# Shaping a minibinder against a DUF883 protein

The target was a DUF883 domain-containing protein from Balneolaceae, possibly a single domain of it. Its site was mostly helical, with leucines and isoleucines interspersed among glycines, alanines and charged residues.

Target sequence: MDEEIINDLNDELEGAIEEGQSMLRNEELQERLEELKTETELLIRKHPIKSVLAGAVTGYLLARLLK

Starting binder sequence: SPAEEAYLTMLAIFMAKSGKSDRASYLKNIRSGLVSVRDESDKLKMKLILNVIISDLTSLINDLENDPELSSKQALDRFVKIASKIMFVIREAQ

Predicted starting complex, target first:
């Protein structure tokens, strides 16, 4: 029973990987990614403690979305 | 979608980092946040998914710090898989 749950989970996670990789082949999403990358690079230059804030931004997004 | 935005944002930040040390530090910050979410969750499926992601992060962090053969492209390809799993767990929580 526990092995079936783990196998089903692995199948779901493999599906998630395929979806994420497929999104990167989408031209509209690639343009959005480049936009975000450029904004991030500018933020680094304006706020030199950026490496600390990157984890906090991710943690904030996860906390907001996991509620 | 919020899950898609989180996925793209994590990739953008990873790509904006120029060196293995900076990339490893970013992943350690992500891992710390996920450990906190895992420890606060009372849902078995959530804990199992987060443990998989935390293990993946730990492996990539170790290779970023210790494997001179790991290329920037290889690291990005591995992080894409990790971020995809994080996108999935955000959707699972909604």
């Amino acid at each position: 029973m526990d092995e079936e749950i783990i196998n089903d989970l692995n199948d779901e996670l493999e599906g998630a990987i395929e979806e994420g990789q497929s999104m990167l082949r989408n031209e509209e999403l690639q343009e959005r990614l480049e936009e975000l990358k450029t904004e991030t690079e500018l933020l680094i230059r304006k706020h030199p403690i950026k490496s600390v804030l990157a984890g906090a931004v991710t943690g904030y997004l996860l906390a907001r979305l996991l509620k | 979608s919020p899950a898609e935005e989180a996925y793209l944002t994590m990739l953008a930040i990873f790509m904006a980092k120029s060196g293995k040390s900076d990339r490893a530090s970013y992943l350690k910050n992500i891992r710390s946040g996920l450990v906190s979410v895992r420890d606060e969750s009372d849902k078995l499926k959530m804990k199992l998914i987060l443990n998989v992601i935390i293990s993946d992060l730990t492996s990539l962090i170790n290779d970023l710090e210790n494997d001179p053969e790991l290329s920037s492209k290889q690291a990005l390809d591995r992080f894409v898989k990790i971020a995809s799993k994080i996108m999935f767990v955000i959707r699972e929580a909604q």

The binder had 94 residues and four helices. Helix 1 lay against the target from G20 to T40, helix 2 met target G55 and L66, and helix 3 met target L9 to L13. Helix 4 reached both the target's E12 to L24 stretch and its C-terminal leucines.

All structures and binding effects here came from computation rather than measurement. Each trial was compared with the baseline, meaning the best design up to that point. Mutations always refer to binder residues.

## Helices 1 and 4 along the target's N-terminal half

In trial 1, Y7->S + S84->T made the modelled interaction much weaker. Binder Y7, in helix 1, had rested against target G20 and M23 and hydrogen-bonded to the G20 backbone, while S84, in helix 4, had grazed target A16, I17, G20 and Q21. The variant could not be placed reliably. Serine probably lacked the reach to cover a backbone left exposed by glycine, although threonine's extra methyl may also have crowded the site.

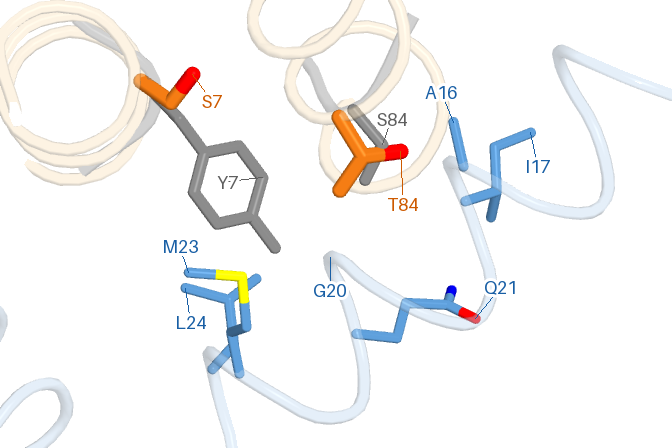
S84->T and Y7->S, with old side chains in gray, new ones in orange, and target residues including G20 and M23 in blue. In every panel, a dashed line is a polar contact in that particular model; only those that persist from model to model count as bonds in the text.

Trial 2, E4->P + V89->A, had a positive predicted effect. In helix 1, P4 only brushed target M23, where glutamate had packed. In helix 4, position 89 remained marginal to target L66, but nearby binder I86 gained contact with target L62. Proline often suits a helix's first turn, and alanine may have let helix 4 settle better, but neither was tested alone. Both mutations entered the baseline.

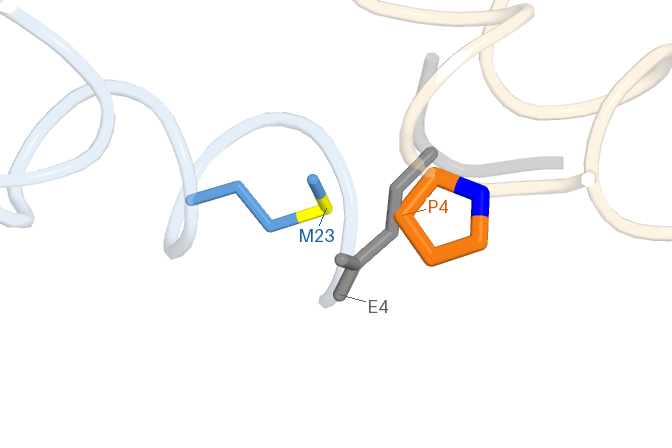
E4->P beside target M23.

With M10->L + S84->Y in trial 3, the predicted effect was strongly negative. Binder M10, in helix 1, had lain against target L62, and no dependable binding arrangement emerged after the change. A tyrosine at 84 plausibly needed more room than the facing target helix allowed, though losing methionine's flexibility could also have mattered.

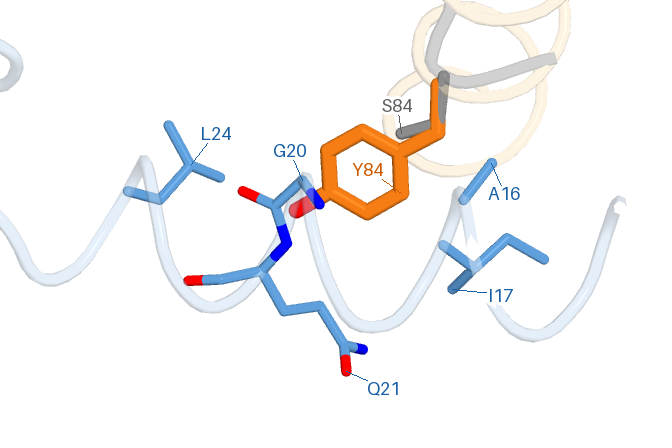
S84->Y facing target A16, I17, G20, Q21 and L24.

Trial 4 introduced I13->S + F88->N, and the modelled interaction became far weaker. Binder I13 had only skimmed target T40 and T58, whereas F88, in helix 4, had covered target E12, L13 and A16. The variant's position was uncertain. Both mutations replaced hydrophobic side chains with smaller polar ones, which likely removed packing at the interface or within the binder.

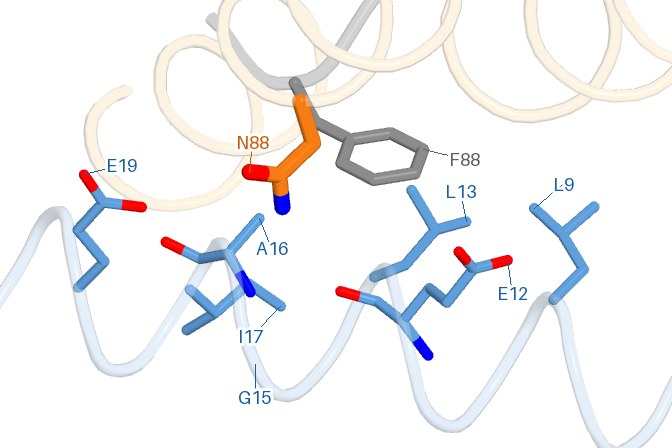
F88->N laid onto the earlier design's pose, near target E12, L13 and A16.

L11->W + A89->L, in trial 5, also weakened the modelled interaction greatly. Binder L11 had met target L24 from helix 1, and A89 had sat at the fringe of target L66. Without a trustworthy complex, new contacts could not be assigned, but either enlargement may have overfilled the space between helices.

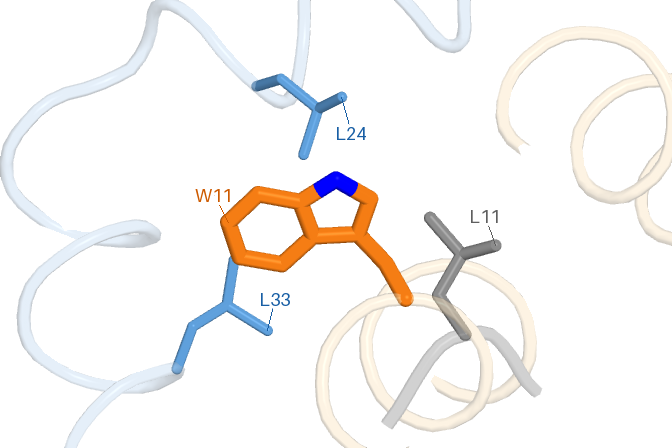
L11->W near target L24 and L33.

Trial 6 paired L11->V + A89->V, with a negative predicted effect. V11 contacted target L33 instead of L24, which binder Y7 now reached. The restored V89 packed against target L66, while binder I90 lost target L65. These exchanges suggested a shifted, poorer fit, perhaps because valine is shorter than leucine and less suited to helices than either residue it replaced.

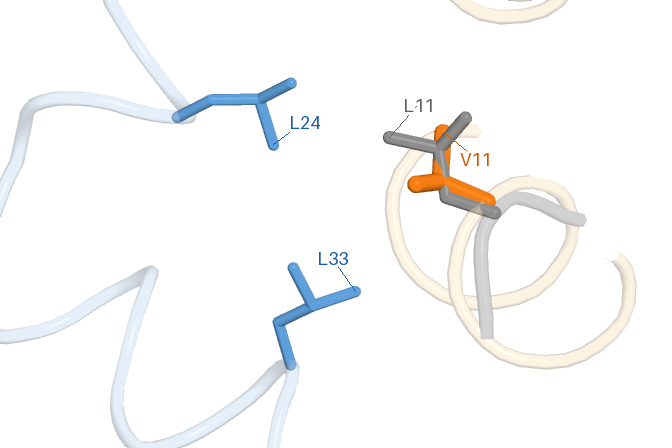
L11->V with target L24 and L33.

## The target's middle and C-terminal stretches

In trial 7, A16->R + V37->Y made the modelled interaction weaker. In helix 1, A16 had sat against target T40 and E41; arginine instead lay along target K37 and hydrogen-bonded to its backbone. In helix 2, Y37 kept valine's contact with target L66 but not A63. Binder I30 and I86 both lost target L62, so the added hydrogen bond apparently failed to repay the lost packing.

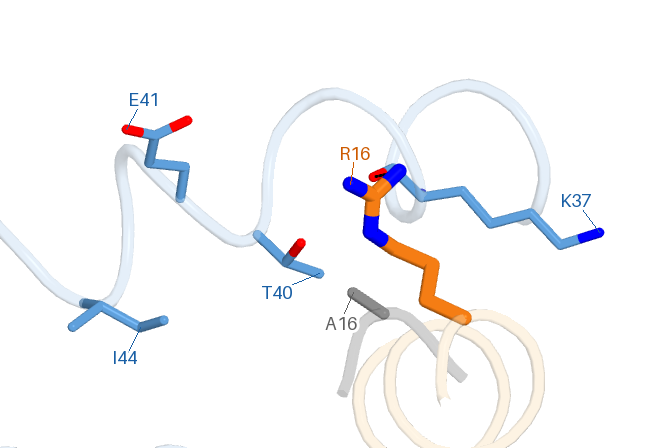
A16->R among target K37, T40, E41 and I44.

The predicted effect of trial 8, L48->A + I90->F, was negative. Position 48, in helix 3, gave up target M1 and merely grazed target L9. In helix 4, F90 added target L62 to the L65 and L66 that isoleucine had covered, and binder E40 gained a salt bridge with target K67. However, binder P2 lost target L65 and binder I86 lost target L62. The ring may simply have displaced its neighbours.

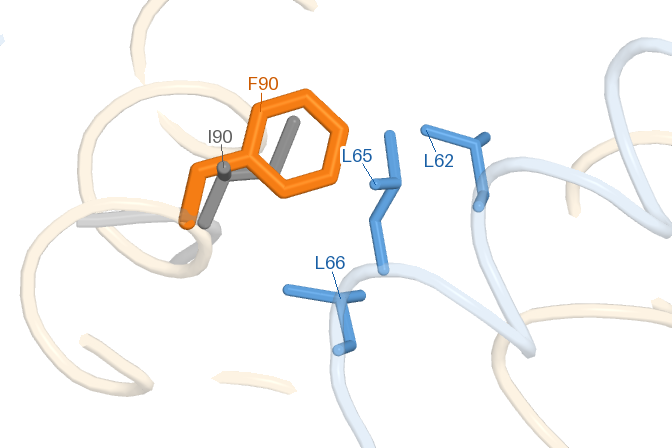
I90->F against target L62, L65 and L66.

Trial 9, Y26->T + L50->A, left the modelled interaction much weaker. Binder Y26, in helix 2, had covered target G55 and T58, while L50, in helix 3, had scarcely reached target L66. No convincing complex was obtained. Threonine probably could not replace a flat ring lying over glycine, and shortening L50 may have loosened the binder's own core.

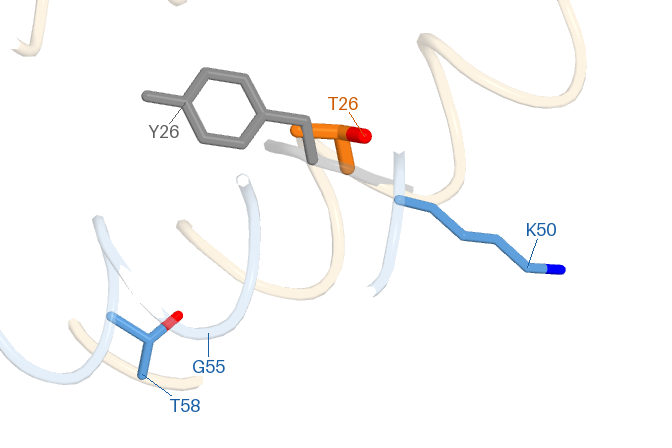
Y26->T near target K50, G55 and T58.

For L50->F + K81->L in trial 10, the predicted effect was negative. F50 made fuller contact with target L66 than leucine had, and L81, in helix 4, met target I17 just as lysine had. Binder I86 again lost target L62. Extra hydrophobicity at 81 perhaps offered little, since lysine's long carbon chain already supplied a nonpolar surface.

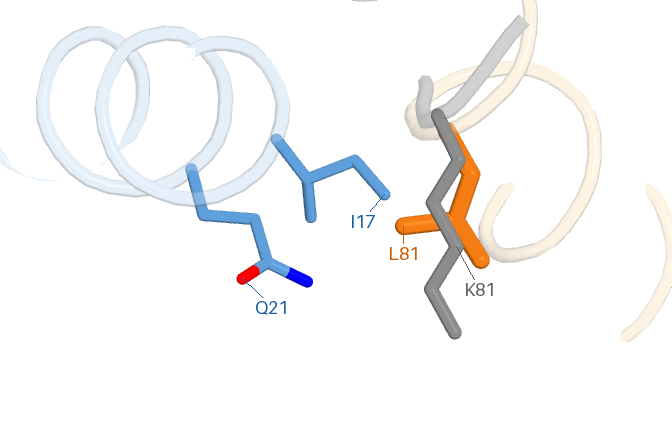
K81->L beside target I17 and Q21.

## Helix 1 and its neighbouring surfaces

In trial 11, P2->L + L11->M made the modelled interaction far weaker. P2 had touched target L65, but leucine found no stable partner, and position 11 switched from target L24 to V57. Binder E5 lost its salt bridge to target R32, and binder L8 and A12 lost target R32 and K37, respectively. The pattern suggested that helix 1 and the target had shifted relative to each other.

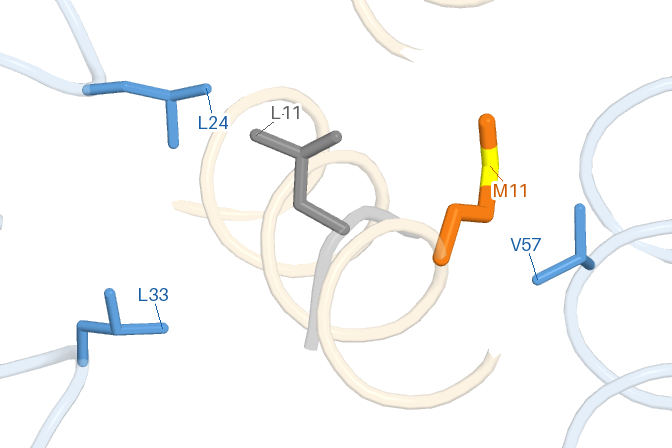
L11->M with target L24, L33 and V57.

Trial 12 combined L8->Y + I90->W, and the predicted effect was strongly negative. Binder L8 had leaned on target R32, and I90 on target L65 and L66. The variant had no reliable placement, so crowding by the bulky rings at these formerly aliphatic positions remained only a plausible explanation.

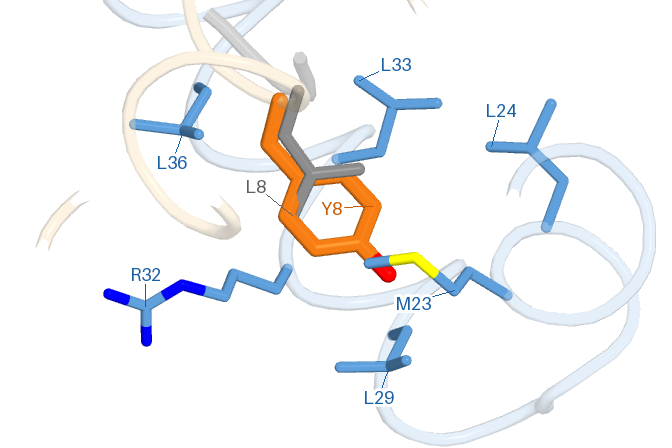
L8->Y near target L29, R32, L33 and L36.

With M15->E + N29->G in trial 13, the modelled interaction became stronger. In helix 1, M15 had packed against target L33 and K37; glutamate kept the K37 packing and added a salt bridge to it. In helix 2, N29 had rested on target G55, whereas glycine lightly touched target G55, A56 and G59. Binder M10 gained target T58, binder K17 packed against target S51, and binder D22 hydrogen-bonded to that serine. Charge pairing, a closer approach of helix 2, or both could have explained the gain. The pair joined the baseline.

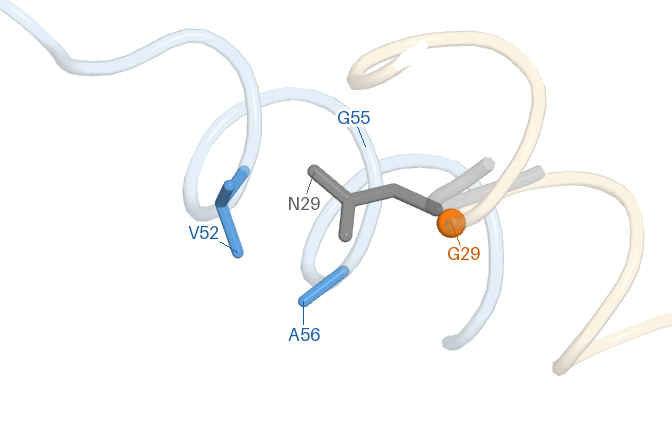
N29->G opposite target V52, G55 and A56.

A12->L + L34->F, in trial 14, had a large negative predicted effect. In helix 1, L12 added target L33 to alanine's contacts with L36 and K37. In helix 2, F34 kept target L62 and added L66. Other contacts appeared too, but binder L8, M10 and E15 lost their packing against target R32, T58 and K37, respectively. The added bulk may have pushed established partners apart.

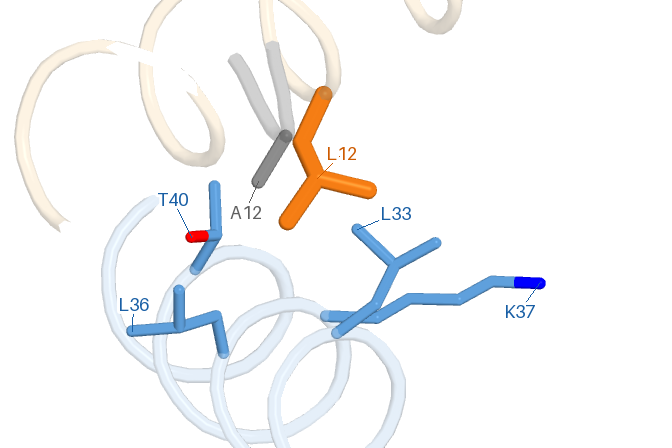
A12->L among target L33, L36, K37 and T40.

Trial 15, S84->I + I90->L, weakened the modelled interaction. I84 packed against target A16, I17 and G20, which serine had only brushed, and L90 retained target L65 and L66. Despite some gains elsewhere, binder P2 lost target L65, and binder Y7 lost both its packing and its hydrogen bond at target G20. Isoleucine at 84 may have competed with the tyrosine for that surface.

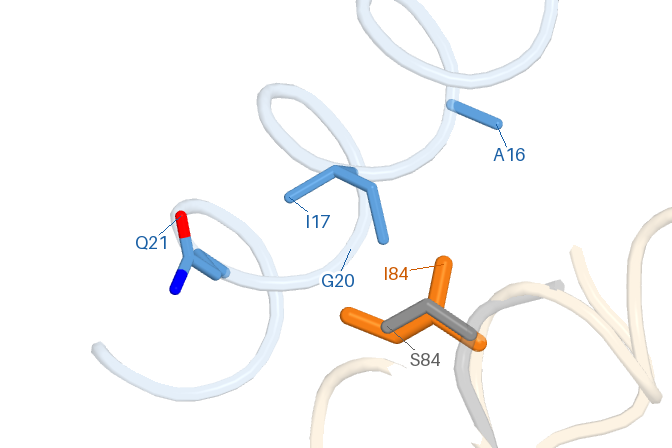
S84->I facing target A16, I17, G20 and Q21.

In trial 16, A12->Y + G33->Y made the modelled interaction much weaker. Y12 reached target L33 as well as L36 and K37. In helix 2, Y33 spread over target A56, G59, Y60 and A63, where glycine had just skimmed G59 and A63. Yet binder L8, E15 and A16 lost their packing against target R32, K37 and T40, respectively. As in trial 14, larger side chains seemed to gain contacts at their neighbours' expense.

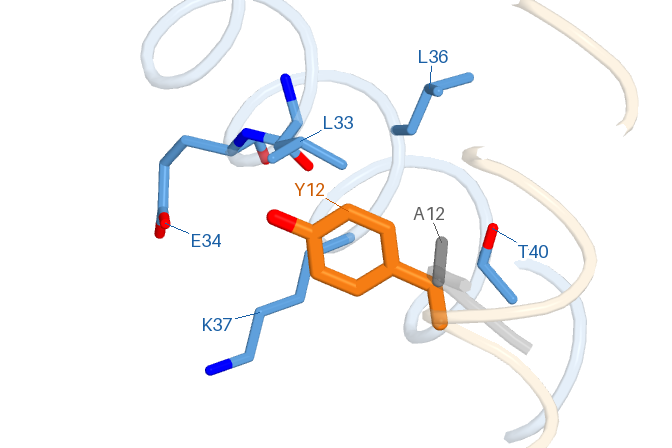
A12->Y near target L33, L36, K37 and T40.

## The whole interface

The best design came from trial 13 and carried E4->P + M15->E + N29->G + V89->A. Its complex was predicted with confidence, and its modelled interaction was much stronger than that of the starting binder.

Final binder sequence: SPAPEAYLTMLAIFEAKSGKSDRASYLKGIRSGLVSVRDESDKLKMKLILNVIISDLTSLINDLENDPELSSKQALDRFVKIASKIMFAIREAQ

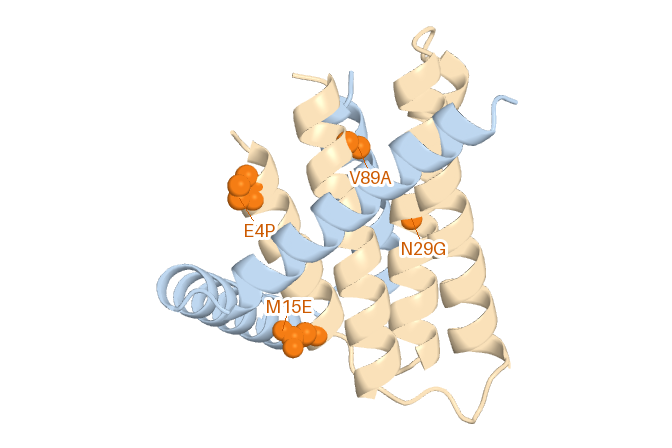
The final complex, with the target in pale blue, the binder in pale orange, and side chains differing from the start as orange spheres.

The predictions favored aromatic rings over the target's small residues: binder Y7 at target G20, binder Y26 at target G55, and binder F88 at target A16. Medium-sized hydrophobic side chains suited binder L8 against target R32, binder L11 against target L24, and binder M10, L34, V37, I86 and I90 around target L62, L65 and L66. Complementary charges completed the interface, with binder E5, E15 and E40 meeting target R32, K37 and K67, and binder K45 and R91 meeting target E12 and E19.

The predictions also favored small residues at binder positions 12, 16, 29, 33, 84 and 89, although mutations always came in pairs, so each single-position preference remained an inference. They disfavored trimming the interface aromatics, replacing binder L11 or I90, and adding bulk where helices already lay close. Against this target, a larger side chain's new contacts repeatedly came with the loss of existing ones and a weaker modelled interaction.